Our target is a DUF503 domain-containing protein, or possibly one domain of it: MTIGFCLLELYLPESGSLKGKRSILEGLTKRVRNKFNISISELSDNDLWQKAVLGVAIVCNDSRHANQVLSKVVDLVQKDHRVHLVDYSLEMI

Our starting binder is an antibody Fv: VH: EVQLVESGGGLVQPGGSLRLSCAASGYTFSDSKINWVRQAPGKGLEWVGWINPNNGETTYAADFKRRFTFSLDTSKSTAYLQMNSLRAEDTAVYYCAKIPKDTEFNPGYEGVWGQGTLVTVSS VL: DIQLTQSPSSLSASVGDRVTITCSASQDIFDDLNWYQQKPGKAPKVLIYFAANLQSGVPSRFSGSGSGTDFTLTISSLQPEDFATYYCQQLFDDPYTFGQGTKVEIK

Predicted complex (target, then binder):
Amino acid sequence: MTIGFCLLELYLPESGSLKGKRSILEGLTKRVRNKFNISISELSDNDLWQKAVLGVAIVCNDSRHANQVLSKVVDLVQKDHRVHLVDYSLEMI
Amino acid sequence: EVQLVESGGGLVQPGGSLRLSCAASGYTFSDSKINWVRQAPGKGLEWVGWINPNNGETTYAADFKRRFTFSLDTSKSTAYLQMNSLRAEDTAVYYCAKIPKDTEFNPGYEGVWGQGTLVTVSS
Amino acid sequence: DIQLTQSPSSLSASVGDRVTITCSASQDIFDDLNWYQQKPGKAPKVLIYFAANLQSGVPSRFSGSGSGTDFTLTISSLQPEDFATYYCQQLFDDPYTFGQGTKVEIK
Repeated sequence: MTIGFCLLELYLPESGSLKGKRSILEGLTKRVRNKFNISISELSDNDLWQKAVLGVAIVCNDSRHANQVLSKVVDLVQKDHRVHLVDYSLEMI
Repeated sequence: EVQLVESGGGLVQPGGSLRLSCAASGYTFSDSKINWVRQAPGKGLEWVGWINPNNGETTYAADFKRRFTFSLDTSKSTAYLQMNSLRAEDTAVYYCAKIPKDTEFNPGYEGVWGQGTLVTVSS
Repeated sequence: DIQLTQSPSSLSASVGDRVTITCSASQDIFDDLNWYQQKPGKAPKVLIYFAANLQSGVPSRFSGSGSGTDFTLTISSLQPEDFATYYCQQLFDDPYTFGQGTKVEIK
């Protein structure tokens, strides 16, 4: 039993409002949920409209698989031009 | 084996109502949205909408939002499409489908279409 | 709504030919595009998901490529069972629209 956890620290240089930030994050998280069987949520609770932290979790029986899926999520986020990935972390619990 | 099986199609008069069923098996029902797609005779595919069995969320294409309603019976792993105020142009084969996810270890996330059920609206 | 335009609308080809079908999106959809095969009287079948991933059980002569707005489905050596209509579908944003289809016929 493995829980894979990934934090994504994002910068949204083109966001001009909290509504704009919400729209971009909804689009990004929708894409991640559509492609992978994972849980994803915004974890930041500040009202900075150019910054966000997303948490991604997967439960599976193989830490290699968890790492592969979370690495693919990171790749997807890196390729999405609406956001800039500032930093990320992967942890197997 | 992952399967989706539609049922409930038939002949109905204009203005009538019909409920279609999509019975799912071989995977965890809450893991994937159920998409509804229709195809009029000799025509292409038209997306009707989806329902998410995980949380009951729905989305409809604009043309159907007022007359079509999705629902679920999670105890039967079944999605429903309620069609009201039917018109001749609603004549089509109706499919339910699930979209693949990237899942190298869980074949239940593969993309699957049902065989379709024919709805004929005839005046 | 995101419009998908397939080209060509139909084609005739011989067994063994290389066949290329394109799908153009009205806006950037990243790689959020699937390809389906439909034979007459049958339900559609998934060939390619998210632009380039081959679904299990689909022959390796099928491949997908592209990102952004321009996508291609390729059949490297057409077989008799490949005569069908092919559809693209975008999965980027609701409504999840389809292309108009490309009919591949035997010459």

The site is a largely basic, helical surface. The light chain meets target K30, R31, N34 and K35 and the loop from D80 to R82, while heavy-chain CDR-H3 reaches from target R33 through N37 and across to H65 and K72. Residues are numbered sequentially along each chain, not by an antibody scheme. Nothing here has been tested at the bench: the structures and all effects on binding are computed.

## Round 1

We begin with heavy-chain K101Y+F105L and light-chain F30E, and the variant is predicted to bind far worse. In the starting design, heavy-chain K101 hydrogen-bonds to the backbone of target R33 and lies along K35, F36 and N37, while heavy-chain F105 rests on target H65. Light-chain F30 nestles among target R31, D80, H81 and R82. The variant cannot be placed reliably, so its new contacts are unknown.

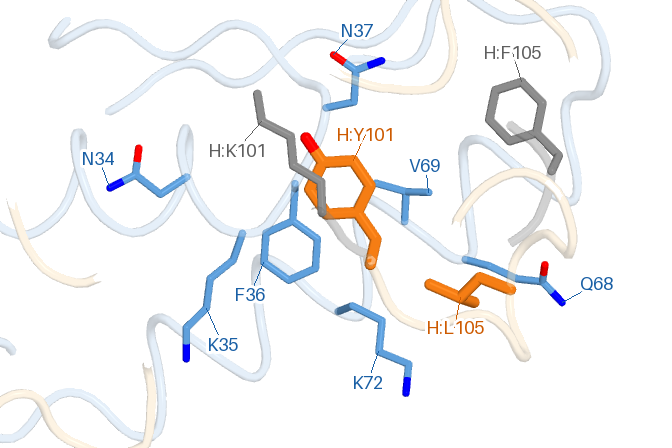
Heavy-chain K101Y+F105L near target K35, F36, N37 and K72, with old side chains in gray, new ones in orange and target residues in blue. Throughout, dashed lines are the polar contacts of just the one model drawn; the text goes by what most predictions agree on, which may be fewer bonds.

## Round 2

Heavy-chain E104K+F105P+Y109M underperforms badly in silico, and no trustworthy complex emerges. Heavy-chain E104 forms a salt bridge with target K72, so a lysine there might be repelled. Proline also restricts the loop's backbone, and methionine lacks the hydroxyl that heavy-chain Y109 can offer target N37. Any of these could contribute.

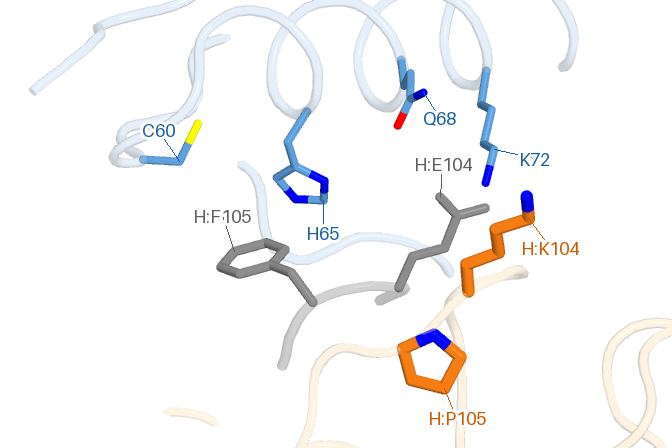
Heavy-chain E104K+F105P near target H65, Q68 and K72, with the variant laid onto the earlier design's pose.

## Round 3

For heavy-chain Y109K with light-chain F50D+D94Y, the predicted effect is strongly negative. The changes remove the tyrosine beside target N37, the ring against target K35 and the acid paired with target K30. The variant's position on the target is too uncertain to say what replaces them, and the starting design remains the current lead.

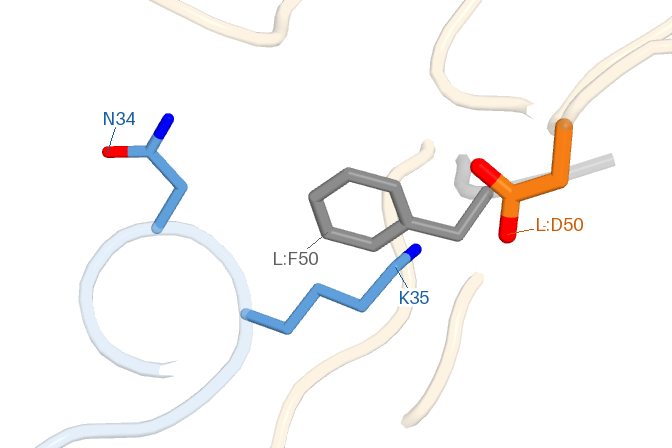
Light-chain F50D beside target N34 and K35.

## Round 4

Light-chain Y96N, on its own, is expected to enhance affinity, and it gives us a new current lead. The CDR-L3 tyrosine leans on target K30 and hydrogen-bonds to N34, whereas the asparagine makes no lasting contact. Meanwhile, heavy-chain K101 gains contact with target N34. Perhaps the smaller side chain lets the loops settle more comfortably, though the contacts alone do not explain the gain.

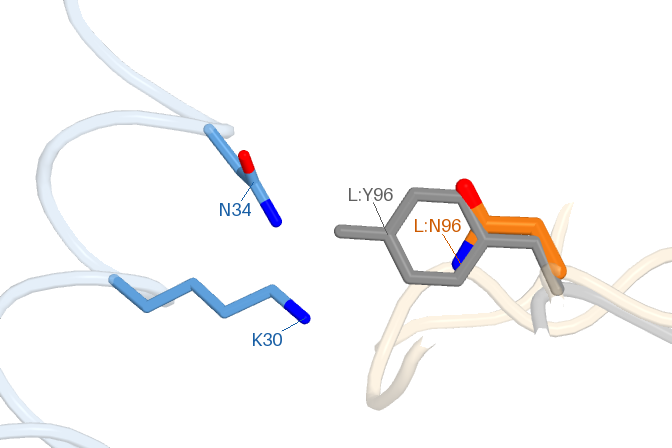
Light-chain Y96N beside target K30 and N34.

## Round 5

Combine heavy-chain F105T with light-chain D28S+F50D, and the result is expected to be a weaker binder than the current lead. The threonine still touches target H65, but the serine loses the hydrogen bond from light-chain D28 to target H81. Light-chain D50 swaps ring packing for a salt bridge to target K35. Heavy-chain K101 gains a hydrogen bond to target N37 and leaves F36. The new polar contacts apparently fail to cover the losses.

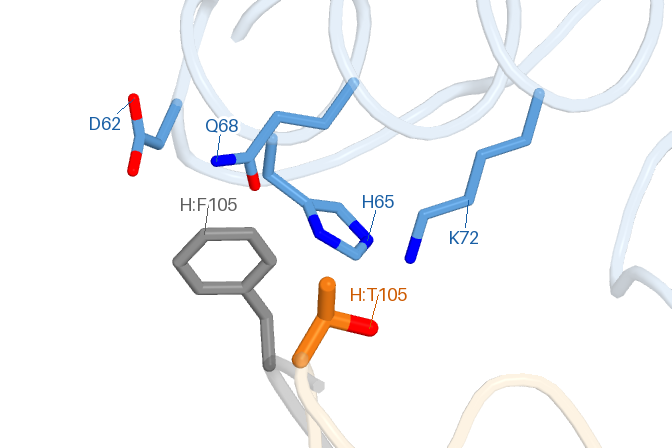
Heavy-chain F105T near target D62, H65, Q68 and K72.

## Round 6

Heavy-chain T103D+Y109F with light-chain L91R is expected to reduce affinity sharply. Heavy-chain D103 makes a hydrogen bond to target H65, which the threonine does not, while heavy-chain F109 stays against target N37 but loses its hydrogen bond. Light-chain R91 bonds to the backbone of target N34, yet brings positive charge to a basic surface. Elsewhere, heavy-chain E104 parts from target K72, and light-chain F92 from target R82. We cannot assign the loss to one change.

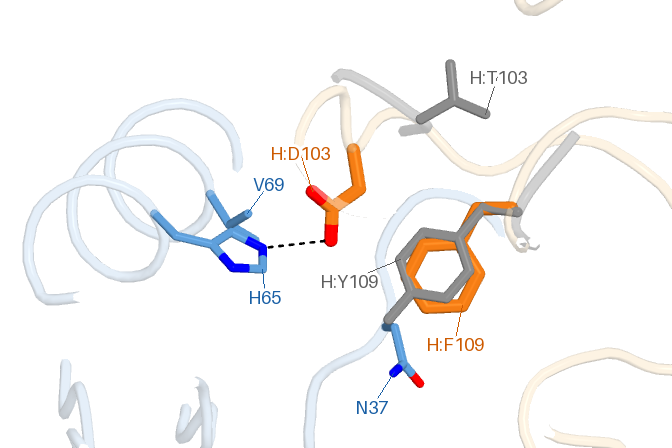
Heavy-chain Y109F+T103D with target N37, H65 and V69.

## Round 7

With heavy-chain E104D+F105Y and light-chain L91F, the design is predicted to bind much worse. The shorter acid only grazes target H65 and K72, losing the salt bridge, and the tyrosine has no stable contact. Light-chain F91 keeps its backbone hydrogen bond to target N34, but light-chain D32 loses its salt bridge to target K35. Heavy-chain K101 and D102 also lose packing. Even conservative substitutions seem able to unsettle both chains.

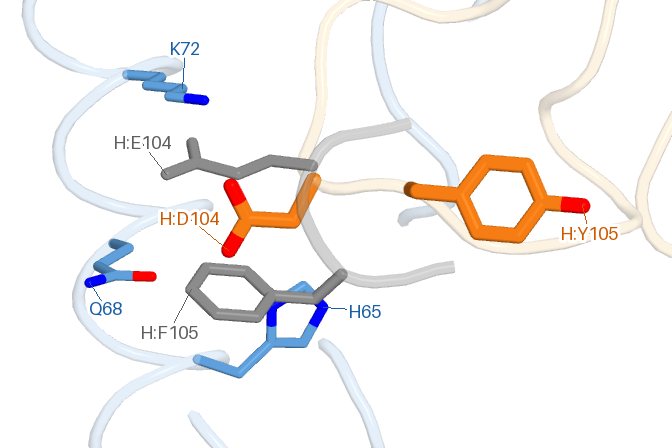
Heavy-chain F105Y+E104D near target H65, Q68 and K72, with the old binder laid onto the new pose.

## Round 8

Light-chain F30V+L91G+F92I underperforms in silico by a wide margin. In the current lead, both phenylalanines lie against target R31 and R82, an arrangement that suits aromatic rings and the flat ends of arginines. Branched aliphatic side chains may be poor substitutes, and glycine may loosen CDR-L3. There is no dependable bound structure to check either idea.

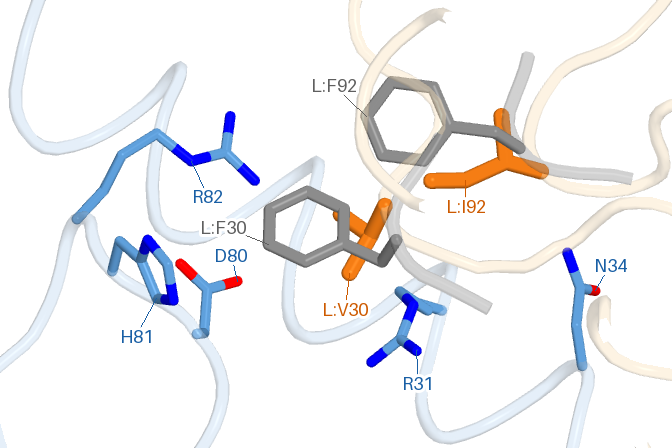
Light-chain F30V+F92I near target R31, N34, D80, H81 and R82.

## Round 9

The predicted effect of heavy-chain K33R+D102L+T103D is positive, and all three changes are carried forward. Heavy-chain L102 gives up the aspartate's salt bridge to target K72, but keeps the backbone hydrogen bond to K35 and sits against K35 and F36, a plausible home for a nonpolar side chain. Heavy-chain D103 hydrogen-bonds to target H65 and touches V69. Heavy-chain R33, like the lysine before it, only brushes target N34, and heavy-chain K101 loses its contact there. This round cannot divide the credit.

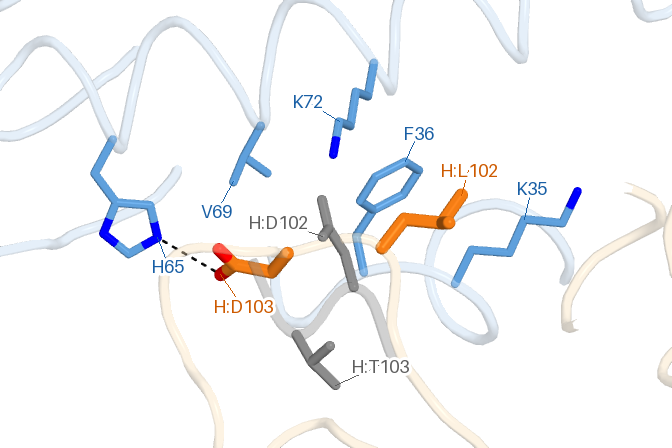
Heavy-chain D102L+T103D with target K35, F36, H65, V69 and K72.

## Round 10

Heavy-chain D31G+F105V+N106M is expected to be a much weaker binder. Glycine removes the hydrogen bond from heavy-chain D31 to target N37. Heavy-chain F105 by now spans target R64, H65 and Q68, whereas valine reaches only H65. The methionine also settles against target H65, and heavy-chain D103 loses its hold on that histidine, possibly through crowding. A new backbone hydrogen bond from heavy-chain L102 to target K72 does not appear to compensate.

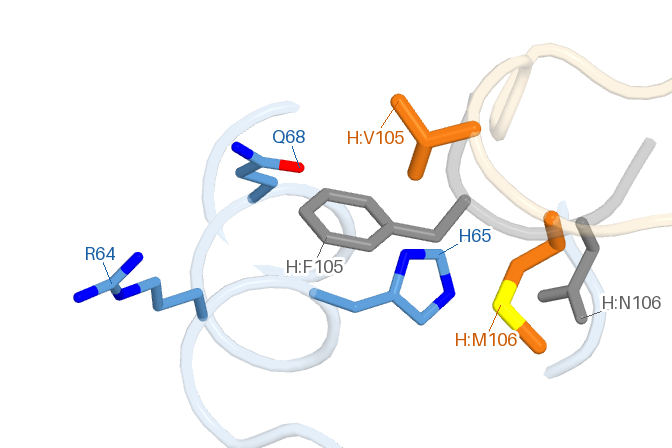
Heavy-chain F105V+N106M near target R64, H65 and Q68.

## Round 11

Heavy-chain D103T restores the original threonine and is expected to reduce affinity greatly. The aspartate's hydrogen bond to target H65 disappears, leaving only glancing contacts with F36, N37, H65 and V69. Because this change comes alone, we can say that the current lead depends on heavy-chain D103, probably because its carboxylate is well placed for the histidine. Round 6 shows that this contact cannot rescue every combination.

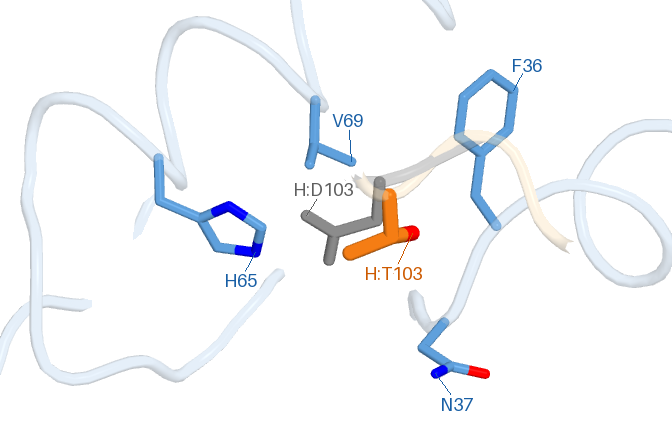
Heavy-chain D103T among target F36, N37, H65 and V69.

## Round 12

Heavy-chain K101R with light-chain D31E+D32S is predicted to bind far worse, with no reliable binding geometry. In the current lead, light-chain D31 and D32 each form salt bridges with target R31 and K35. One acid now grows longer and the other loses its charge, which could break up that network. The bulkier arginine may also fit poorly where heavy-chain K101 meets the backbone of target R33.

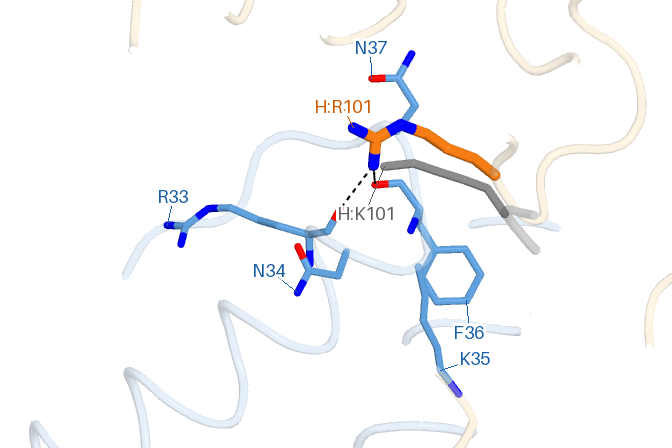
Heavy-chain K101R beside target R33, N34, K35, F36 and N37.

## Round 13

Light-chain F50W+F92Y+D94E outperforms the current lead in silico and takes its place. The tryptophan extends the contact from target K35 to N34 as well. The tyrosine stays against target R31 and adds a hydrogen bond to R82. Light-chain D94 no longer holds target K30 steadily in the preceding lead, and the longer glutamate restores that salt bridge. Each change keeps its chemical character while reaching farther, and any of them may contribute.

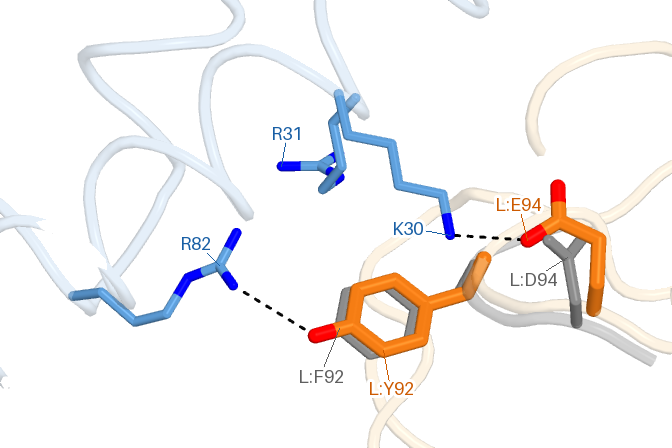
Light-chain F92Y+D94E with target K30, R31 and R82.

## Round 14

Heavy-chain D31P+D103E with light-chain Y92M has a large negative predicted effect. The proline touches target N37 without the former hydrogen bond. Heavy-chain E103 leaves target H65 and V69 and bonds to the backbone of N37, which suggests that length matters here as well as charge. The methionine keeps target R31 but loses the hydrogen bond to R82, and heavy-chain F105 slips off target R64.

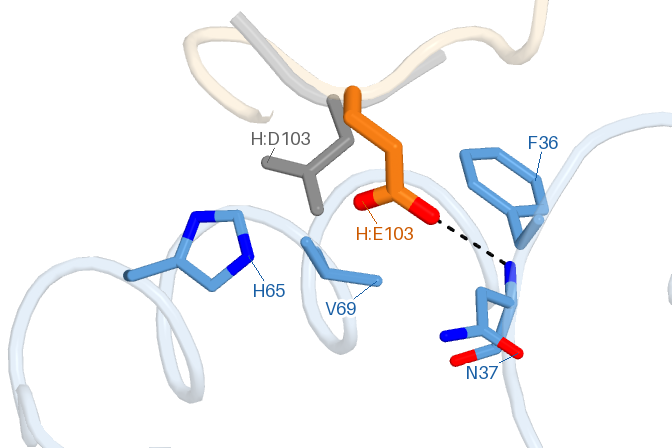
Heavy-chain D103E among target F36, N37, H65 and V69.

## Round 15

Heavy-chain Y109S with light-chain D28Y+W50D is expected to be a weaker binder. The serine loses hold of target N37, and light-chain Y28 rests on target H81 without the aspartate's hydrogen bond. As in round 5, light-chain D50 trades aromatic packing for a salt bridge to target K35, which may add little when other acids already serve that lysine. Light-chain D32 also loses packing against target R31, and light-chain Y92 its bond to target R82.

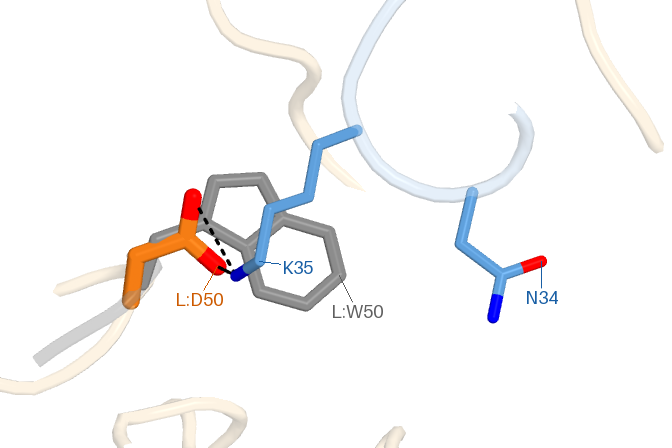
Light-chain W50D beside target N34 and K35.

## Round 16

Heavy-chain D103F with light-chain D31E+L91T underperforms severely in silico and cannot be positioned with confidence. Phenylalanine cannot reproduce the aspartate's hydrogen bond to target H65, and the light-chain glutamate may misalign the salt bridges to target R31 and K35. Light-chain L91 only skims target N34 at this stage, so the threonine's role is unclear.

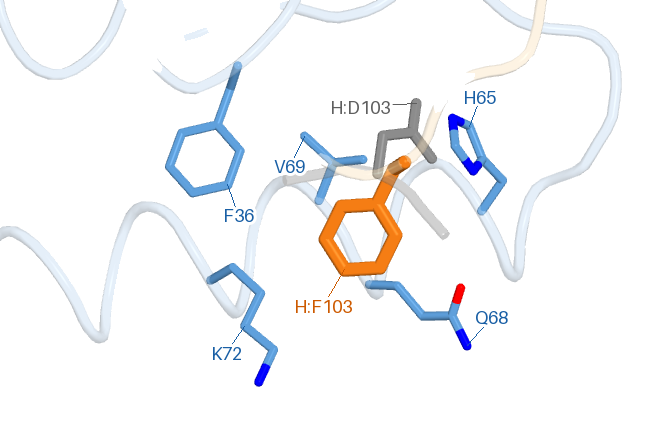
Heavy-chain D103F near target F36, H65, Q68, V69 and K72.

## Round 17

Light-chain Y92W alone is predicted to bind much worse, and no credible complex results. The tyrosine lies against target R31 and hydrogen-bonds to R82. Since phenylalanine serves here in earlier leads, the missing hydroxyl is unlikely to be the whole explanation. The larger indole may simply not fit beside these arginines.

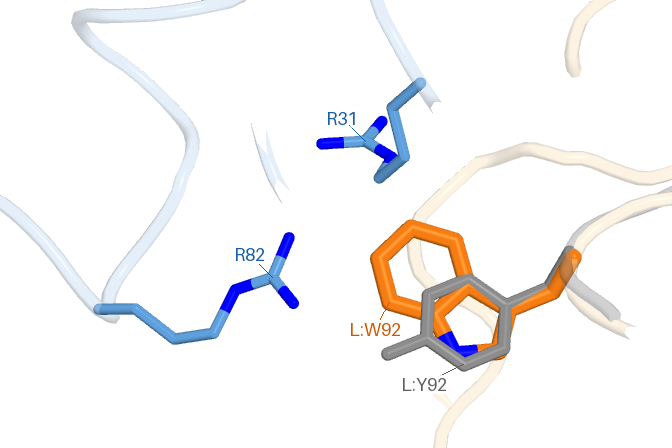
Light-chain Y92W near target R31 and R82, with the variant laid onto the earlier design's pose.

## What the target wants

The best design is the lead from round 13, carrying heavy-chain K33R+D102L+T103D and light-chain F50W+F92Y+D94E+Y96N. It is predicted to bind far better than the start, with a confidently modelled interface.

Its sequence is: VH: EVQLVESGGGLVQPGGSLRLSCAASGYTFSDSRINWVRQAPGKGLEWVGWINPNNGETTYAADFKRRFTFSLDTSKSTAYLQMNSLRAEDTAVYYCAKIPKLDEFNPGYEGVWGQGTLVTVSS VL: DIQLTQSPSSLSASVGDRVTITCSASQDIFDDLNWYQQKPGKAPKVLIYWAANLQSGVPSRFSGSGSGTDFTLTISSLQPEDFATYYCQQLYDEPNTFGQGTKVEIK

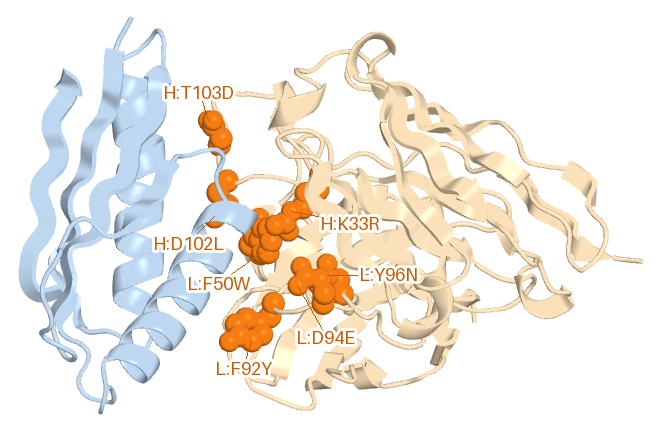
The final complex, with the target in pale blue, the binder in pale orange and side chains that differ from the start as orange spheres.

On the light chain, the predictions favor acids and aromatic rings facing the target's basic residues. D31 and D32 pair with target R31 and K35, D93 and E94 with target K30, and D28 bonds to target H81. F30 and Y92 cover target R31 and R82, and W50 covers target N34 and K35. At position 96, the small asparagine is preferred to tyrosine.

On the heavy chain, they favor K101 and a nonpolar L102 along target K35 and F36, a short acid at 103 for target H65, and E104 and F105 toward target Q68, with the ring also covering R64 and H65. Heavy-chain D31 and Y109 supply hydrogen bonds to target N37, and heavy-chain R33 to target N34.

The clearest things to avoid, each tested alone, are threonine at heavy-chain 103 and tryptophan at light-chain 92. More tentatively, since these changes come in groups, the predictions argue against replacing the contacting rings with small or acidic residues, altering light-chain D31 and D32, or adding positive charge at heavy-chain 104 and 109 or light-chain 91.